Edits to an antibody Fv against a Thiomicrospira STAS domain-containing protein

The target is a STAS domain-containing protein from Thiomicrospira, possibly a single domain of it.

Target sequence: MSISSHVENKTLHLQVIGALTVDIFKEFESAYVQKQLDHIIIDLLQCKHIDSGGLGMLLQMRDRMGQDASNITIKNMSQEIQKTFEVVRFKQLFNMA

Starting Fv, numbered sequentially along each chain: VH: DVQLQESGPSLVKPSQTLSLTCSVTGDSISSGFWSWIRKFPGNRLEYMGFVYSTGVTLYNPSLKSRISITRDTSKNQYYLDLNSVTTEDTATYYCANDQNFYWGQGTLVTVSA VL: DIVLTQSPATLSVTPGNSVSLSCRASQSVDSLLHWYQQKSHESPRLLIKYATELQSGIPSRFSGSGSGTDFTLSINSVETEDFGMYFCQQTDASPDTFGGGTKLEIK

A model of the two together, with the target as the first chain:
């Protein structure tokens, strides 16, 4: 299982398990598309890897959620993923917790 | 080696649109973050905004709806359009790569009647 | 916007002496602070990235320290080629902002 998700009070809680890459694109997209959501929380505690396809999937989610950093929170990043996000300016595009 | 080169007019009249091109060699703009930064008389630097290789942009709120940054990956170029300029927009304009901290040579643009 | 305050505004030094330049942020920028040198009629040159990482090709007499709100660029044994303007930049929050600069000049 690469995605675990549930919605509570118009907030999607989405956990990525393993790798955030294009391999999980449909599962990732299905978690939030066509839902009335105020906020998305992405938990990367069990995420070991992210690649350029995964970064693109996060950018697409942001575009669909209304291009505001406060709409999507990303938490529990490993040090490696945290550094990646700093280099690609994701701290300016997403709420990092 | 990566090189960024600004090109465009050196003189623009008030109320017109300032349009600049950044030509990139030695790397592809199909990845990374590509930005415009300007330096005013008196050495004050202002970050204007960036475009990500996918077309996603983030602009300095001080420029509001006046700014547009676009790209053409087939030409390996990205562009600055700044609308409705005034003499306060007189500055040296730099293009830059944010991930590797490369800067272009800079081009002075004077806004004058 | 995050304000970066650089001090001193001008620093006069005899070559061979060591100096420290300060950059203070109005709120934490973690370690997302970078130092540049800019000489007359040149584009900025990156010296230090991410507060402490010396850029490839920069002499080891340059070093950076600090995190959060207080940052220091140190130059051990200033050389004549080091004269010019020095700027800090934060990339933690949009928009990026720059400090007002410190001018390093010969005494």

Every structure and effect on binding is computed from a modelled interface, and none is measured.

Candidate 1. The starting Fv takes four edits: L to H at VH position 58, Q to W at VL position 89, T to R at VL position 91, and A to T at VL position 93. VH L58 rests on target L93, while VL Q89 and A93 graze target R89 and Q92, respectively. VL T91 lies against target R89 and hydrogen-bonds through its backbone to target Q92. The candidate is predicted to bind far more weakly, so the start remains the current lead. No reliable binding mode emerges. An arginine beside target R89 could be repulsive, but no single edit can be blamed.

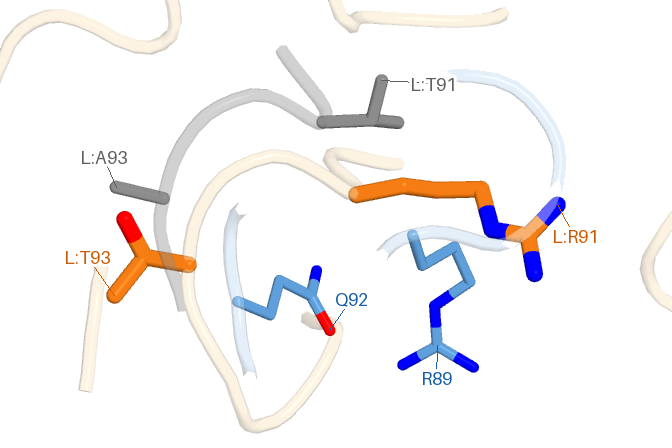
VL T to R at position 91 and A to T at position 93, near target R89 and Q92, with old side chains gray, new ones orange and target residues blue. The close-ups each come from a single predicted structure, whose polar contacts are dashed; a bond that most other predictions lack is treated as absent in the text.

Candidate 2. The edit is T to G at VH position 57, in CDR-H2, where the threonine has no lasting contact with the target. It is predicted to destabilize the complex severely and is dropped. The Fv no longer has a well-defined placement. Lost contacts cannot explain this, though glycine may loosen the loop.

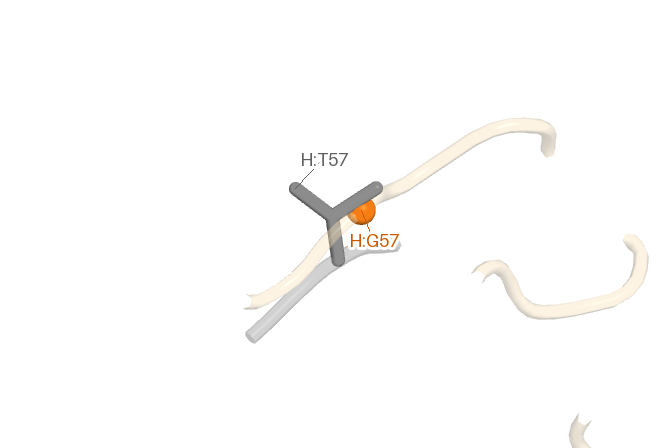
VH T to G at position 57, overlaid on the earlier design's pose, with no target residue near enough to draw.

Candidate 3. This combines F to K at VH position 33, L to F at VH position 58, D to T at VL position 92, and S to G at VL position 94. VH F33 lies against target V88 and R89, and VH L58 against target L93. VL D92 forms a salt bridge with target K91, and VL S94 touches target Q92. Predicted binding is much weaker, and the current lead stands. The binding mode becomes uncertain, perhaps because an aromatic contact and a charge pair disappear together.

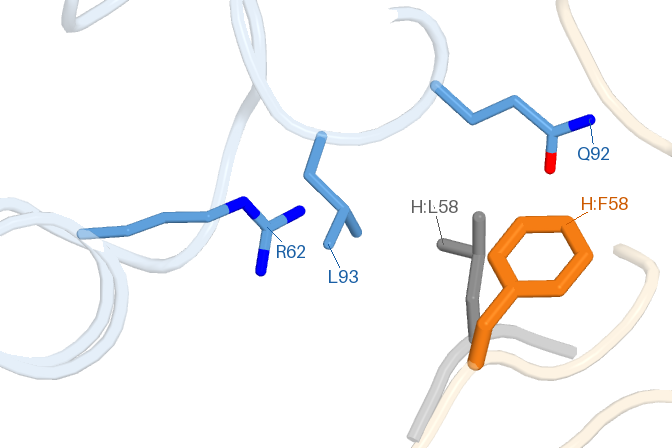
VH L to F at position 58, overlaid on the earlier design's pose, with target R62, Q92 and L93.

Candidate 4. The edit is Y to F at VL position 50, in CDR-L2, where the tyrosine only brushes target K83, E86 and V87. The candidate is predicted to bind more tightly and becomes the current lead. VL F50 settles against target K83 and V87. Without its hydroxyl, the ring probably fits this helical surface more closely and pays less to shed water.

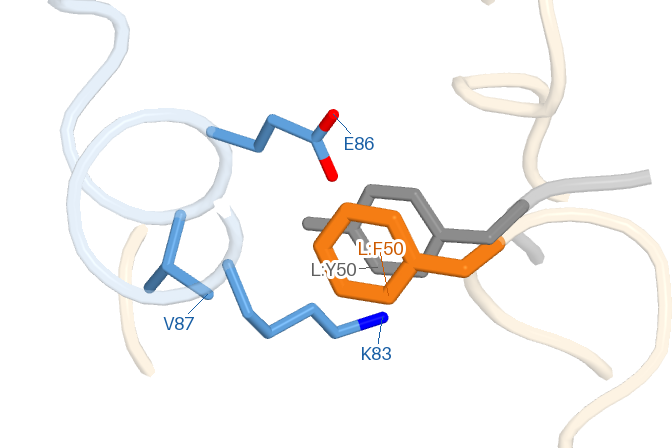
VL Y to F at position 50, with target K83, E86 and V87.

Candidate 5. VH position 58, which rests on target L93, goes from L to K. This is predicted to destabilize the complex strongly and is not kept. The lysine hydrogen-bonds to the backbone of target Q92 but sits close to the positive charge of target R62. Repulsion and the loss of the leucine contact likely outweigh that bond, even though VH F33 and F50 gain hydrophobic contacts.

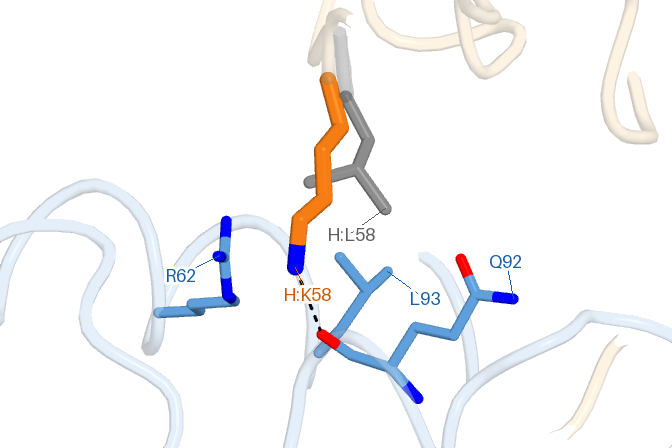
VH L to K at position 58, with target R62, Q92 and L93.

Candidate 6. T to G at VH position 57 is tried with VL F50 now in place. The threonine still makes no persistent target contact. The candidate is predicted to bind more weakly, and the current lead is unchanged. The glycine finds no partner either, so any cost probably comes from loop conformation.

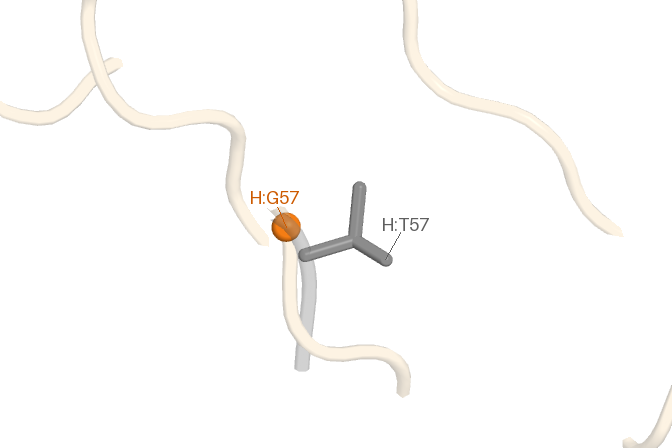
VH T to G at position 57, with no target residue within drawing range.

Candidate 7. The edits are Y to F at VH position 52, L to I at VH position 58, D to G at VL position 30, and E to L at VL position 53. VH Y52 contacts target L59, F90 and L93 and hydrogen-bonds to the backbone of target V88, while VH L58 touches target L93. VL D30 and E53 form salt bridges with target K91 and K83, respectively. The set is predicted to destabilize the complex greatly and is discarded. VH I58 retains its contact, but VH F52 lies against target G56 and L59 with no hydrogen bond. The salt bridges vanish, and VL F50 leaves target K83. The lost polar contacts are a plausible cause, though their shares cannot be separated.

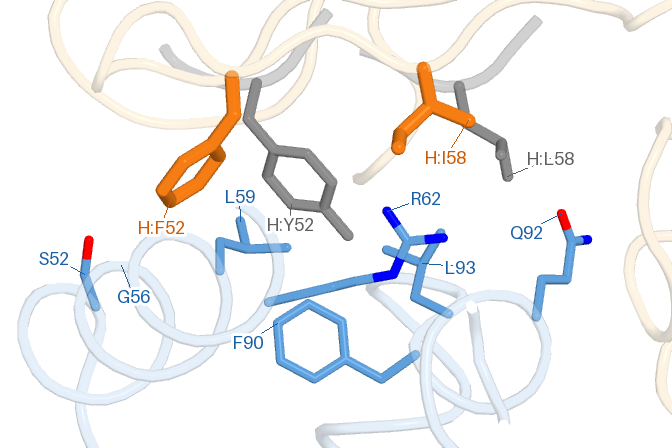
VH Y to F at position 52 and L to I at position 58, with target S52, G56, L59, R62, F90, Q92 and L93.

Candidate 8. VL position 50 changes from F to V, replacing the ring that lies against target K83 and V87. Weaker binding is predicted, so the phenylalanine stays. The valine makes no sustained contact and seems too short to reach the helix. New VH contacts elsewhere do not compensate.

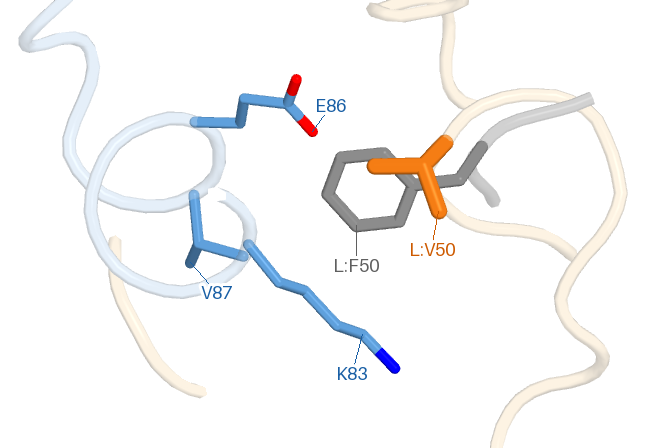
VL F to V at position 50, with target K83, E86 and V87.

Candidate 9. Four VH edits come together: V to G at position 56, T to G at position 57, D to N at position 98, and Q to V at position 99. VH V56 touches target L59, and VH T57 has no regular partner. VH D98 lies against target R89 and forms a salt bridge with it, while VH Q99 skims target V87 and V88. The combination is predicted to stabilize the complex and becomes the current lead. VH G56 brushes target D63 and Q67, the VH G57 backbone hydrogen-bonds to target R62, and VH Y52 gains hydrogen bonds to target R62 and D63. VH N98 holds target R89 through a hydrogen bond, VH V99 grazes target V87, and VL F50 loses touch with target K83. The paired glycines may let CDR-H2 settle against the target helix. Since G57 alone was unfavorable, its effect seems to depend on context, and no one edit earns the credit.

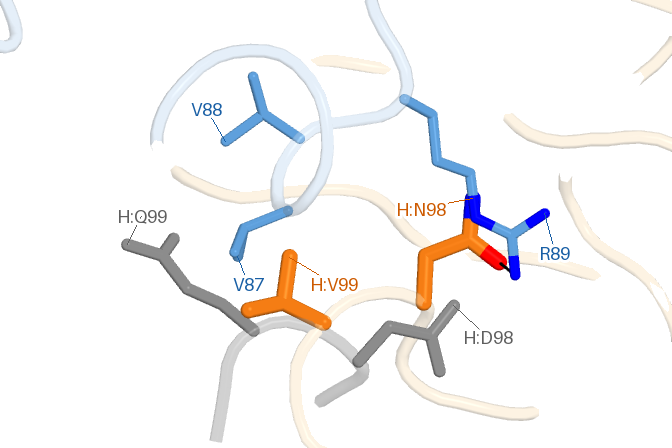
VH D to N at position 98 and Q to V at position 99, with target V87, V88 and R89.

Candidate 10. The edit is Y to I at VH position 52. The tyrosine lies against target L59, D63 and L93 and hydrogen-bonds to target R62 and D63. The candidate is predicted to bind much more weakly and is set aside. The isoleucine keeps only target L59, and nearby VH T54 and G57 lose their hydrogen bonds to target D63 and R62. The tyrosine's reach and hydroxyl appear to anchor the surrounding loop.

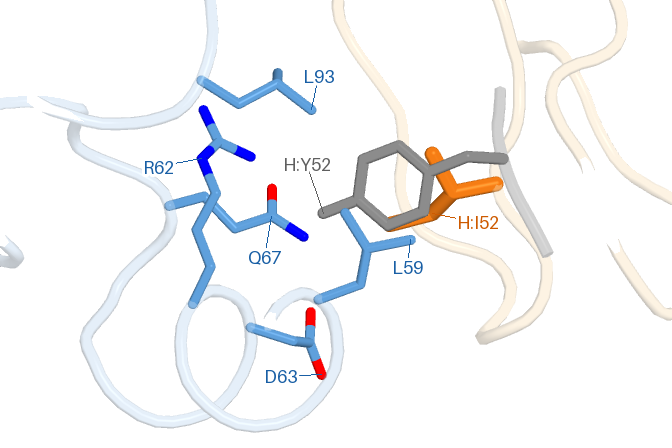
VH Y to I at position 52, with target L59, R62, D63, Q67 and L93.

Candidate 11. In CDR-H1, VH position 33 goes from F to P, removing a ring that rests on target V88. A large destabilization of the complex is predicted, and the current lead holds. Proline still touches target V88, but the Fv shifts. VH Y52 trades its bonds to target R62 and D63 for one to the backbone of target V88, and VH F50 leaves target L93. The ring's bulk probably helps position the Fv.

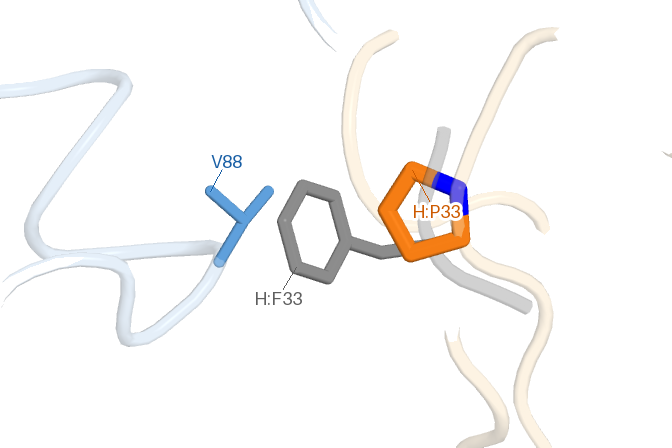
VH F to P at position 33, with target V88 and the old binder overlaid on the new pose.

Candidate 12. VH position 52 changes from Y to R, replacing the side chain that spans target L59, R62, D63 and L93. This is predicted to destabilize the complex sharply and is not carried forward. No dependable placement results. Arginine could in principle pair with target D63, but it likely suits neither target R62 nor the neighboring leucines.

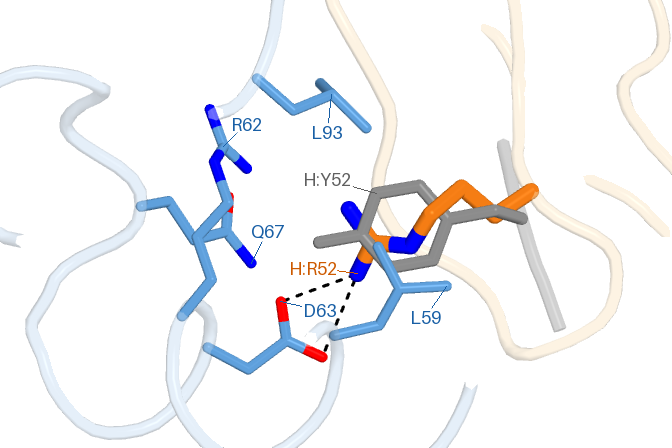
VH Y to R at position 52, with target L59, R62, D63, Q67 and L93.

Candidate 13. The edit is S to P at VH position 53, where the serine makes only glancing contact with target L59. The candidate is predicted to bind far more tightly and becomes the current lead. VH P53 and T54 both sit against target L59, VH F33 gains target F90, and the VH N98 backbone hydrogen-bonds to target R89. Proline probably supplies a compact nonpolar surface while stiffening CDR-H2 in a suitable shape.

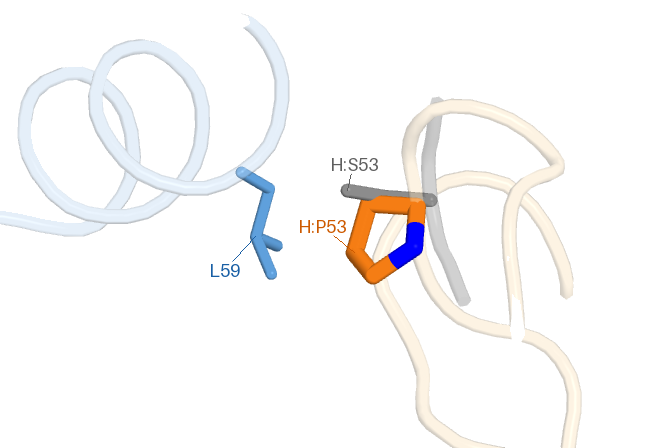
VH S to P at position 53, with target L59.

Candidate 14. VH position 33, now touching target L59, V88 and F90, goes from F to L. Predicted binding is far weaker, so the edit is dropped. The leucine contacts target V88 and R89, VH P53 loses target L59, and VH Y52 loses target D63. As with proline at position 33, nonpolar character seems insufficient without the broad ring.

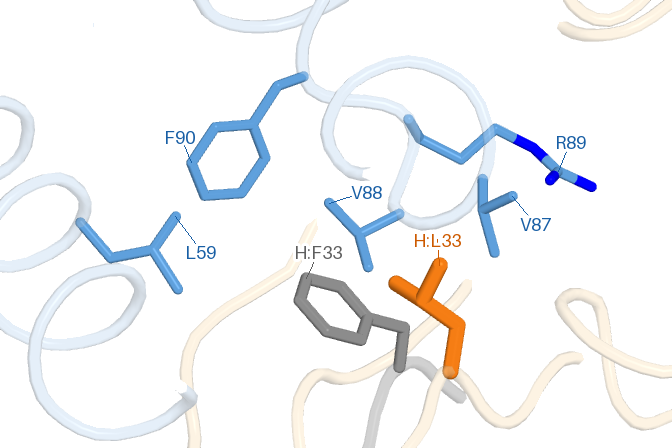
VH F to L at position 33, with target L59, V87, V88, R89 and F90.

Candidate 15. In CDR-L1, VL position 30 changes from D to W, replacing a salt-bridge partner of target K91. The complex is predicted to be about as stable as before, and the current lead is retained. The tryptophan only grazes target K91. That salt bridge appears dispensable, perhaps because VL D92 also pairs with this lysine.

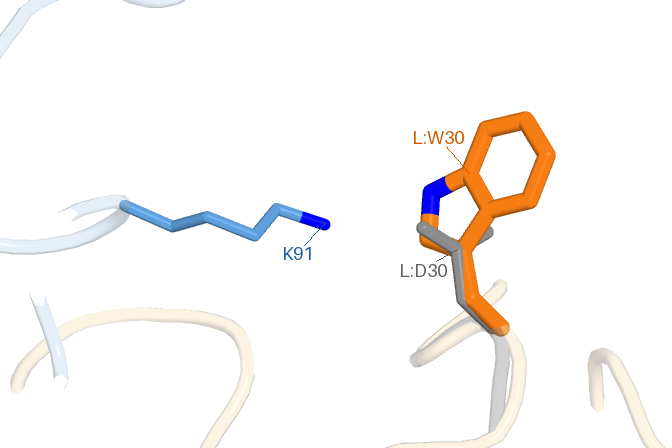
VL D to W at position 30, with target K91.

Candidate 16. The VH edits are P to M at position 53, T to N at position 54, G to E at position 57, and L to F at position 58. VH P53 touches target L59, and VH T54 touches target L59 and Q60 and hydrogen-bonds to target D63. The VH G57 backbone bonds to target R62, and VH L58 rests on target Q92 and L93. The candidate is predicted to bind much more weakly and is not kept. VH M53 reaches toward target S52, L55 and G56, VH N54 and F58 make only faint contacts, and VH E57 has no stable partner. VH Y52 also loses target D63 and L93. The loop's fit seems broadly disrupted, with no single edit isolated.

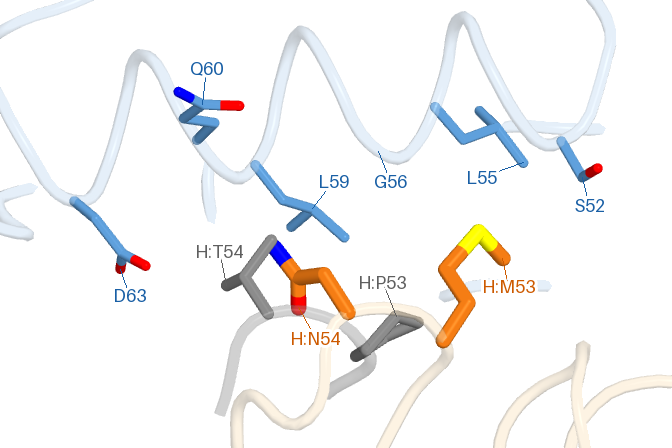
VH T to N at position 54 and P to M at position 53, with target S52, L55, G56, L59, Q60 and D63.

The best design is candidate 13, which is predicted to bind far more tightly than the start through a confidently modelled interface. It carries VH P53, G56, G57, N98 and V99, plus VL F50.

Final Fv: VH: DVQLQESGPSLVKPSQTLSLTCSVTGDSISSGFWSWIRKFPGNRLEYMGFVYPTGGGLYNPSLKSRISITRDTSKNQYYLDLNSVTTEDTATYYCANNVNFYWGQGTLVTVSA VL: DIVLTQSPATLSVTPGNSVSLSCRASQSVDSLLHWYQQKSHESPRLLIKFATELQSGIPSRFSGSGSGTDFTLSINSVETEDFGMYFCQQTDASPDTFGGGTKLEIK

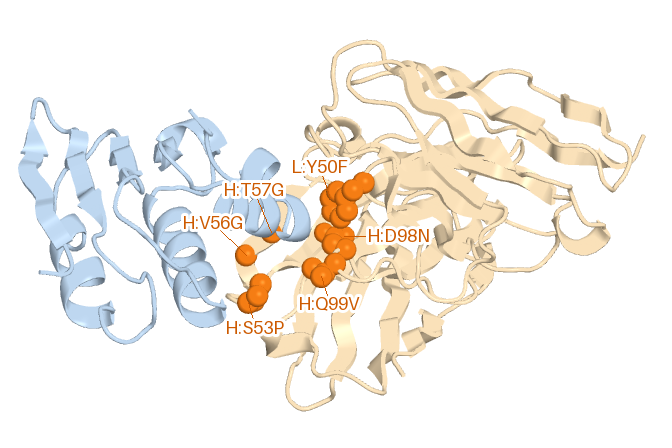
The final complex, with the target pale blue, the binder pale orange and the side chains that differ from the start as orange spheres.

The predictions favor a binder that covers target L59, V88, F90 and L93 and hydrogen-bonds to adjacent R62 and D63. That calls for phenylalanine at VH 33, tyrosine at VH 52, proline at VH 53 and an uncharged hydrophobic residue such as leucine at VH 58. VH T54 and the VH G57 backbone add polar contacts, although G57 is favored only within the set that includes VH G56, N98 and V99. Phenylalanine suits VL 50, beside target V87. Acidic VL E53, D92 and D96 meet target K83, K91 and R89, respectively, but none is tested alone, and VL D30 appears replaceable. The predictions disfavor smaller nonaromatic side chains at VH 33, VH 52 and VL 50, and positive charge near target R62.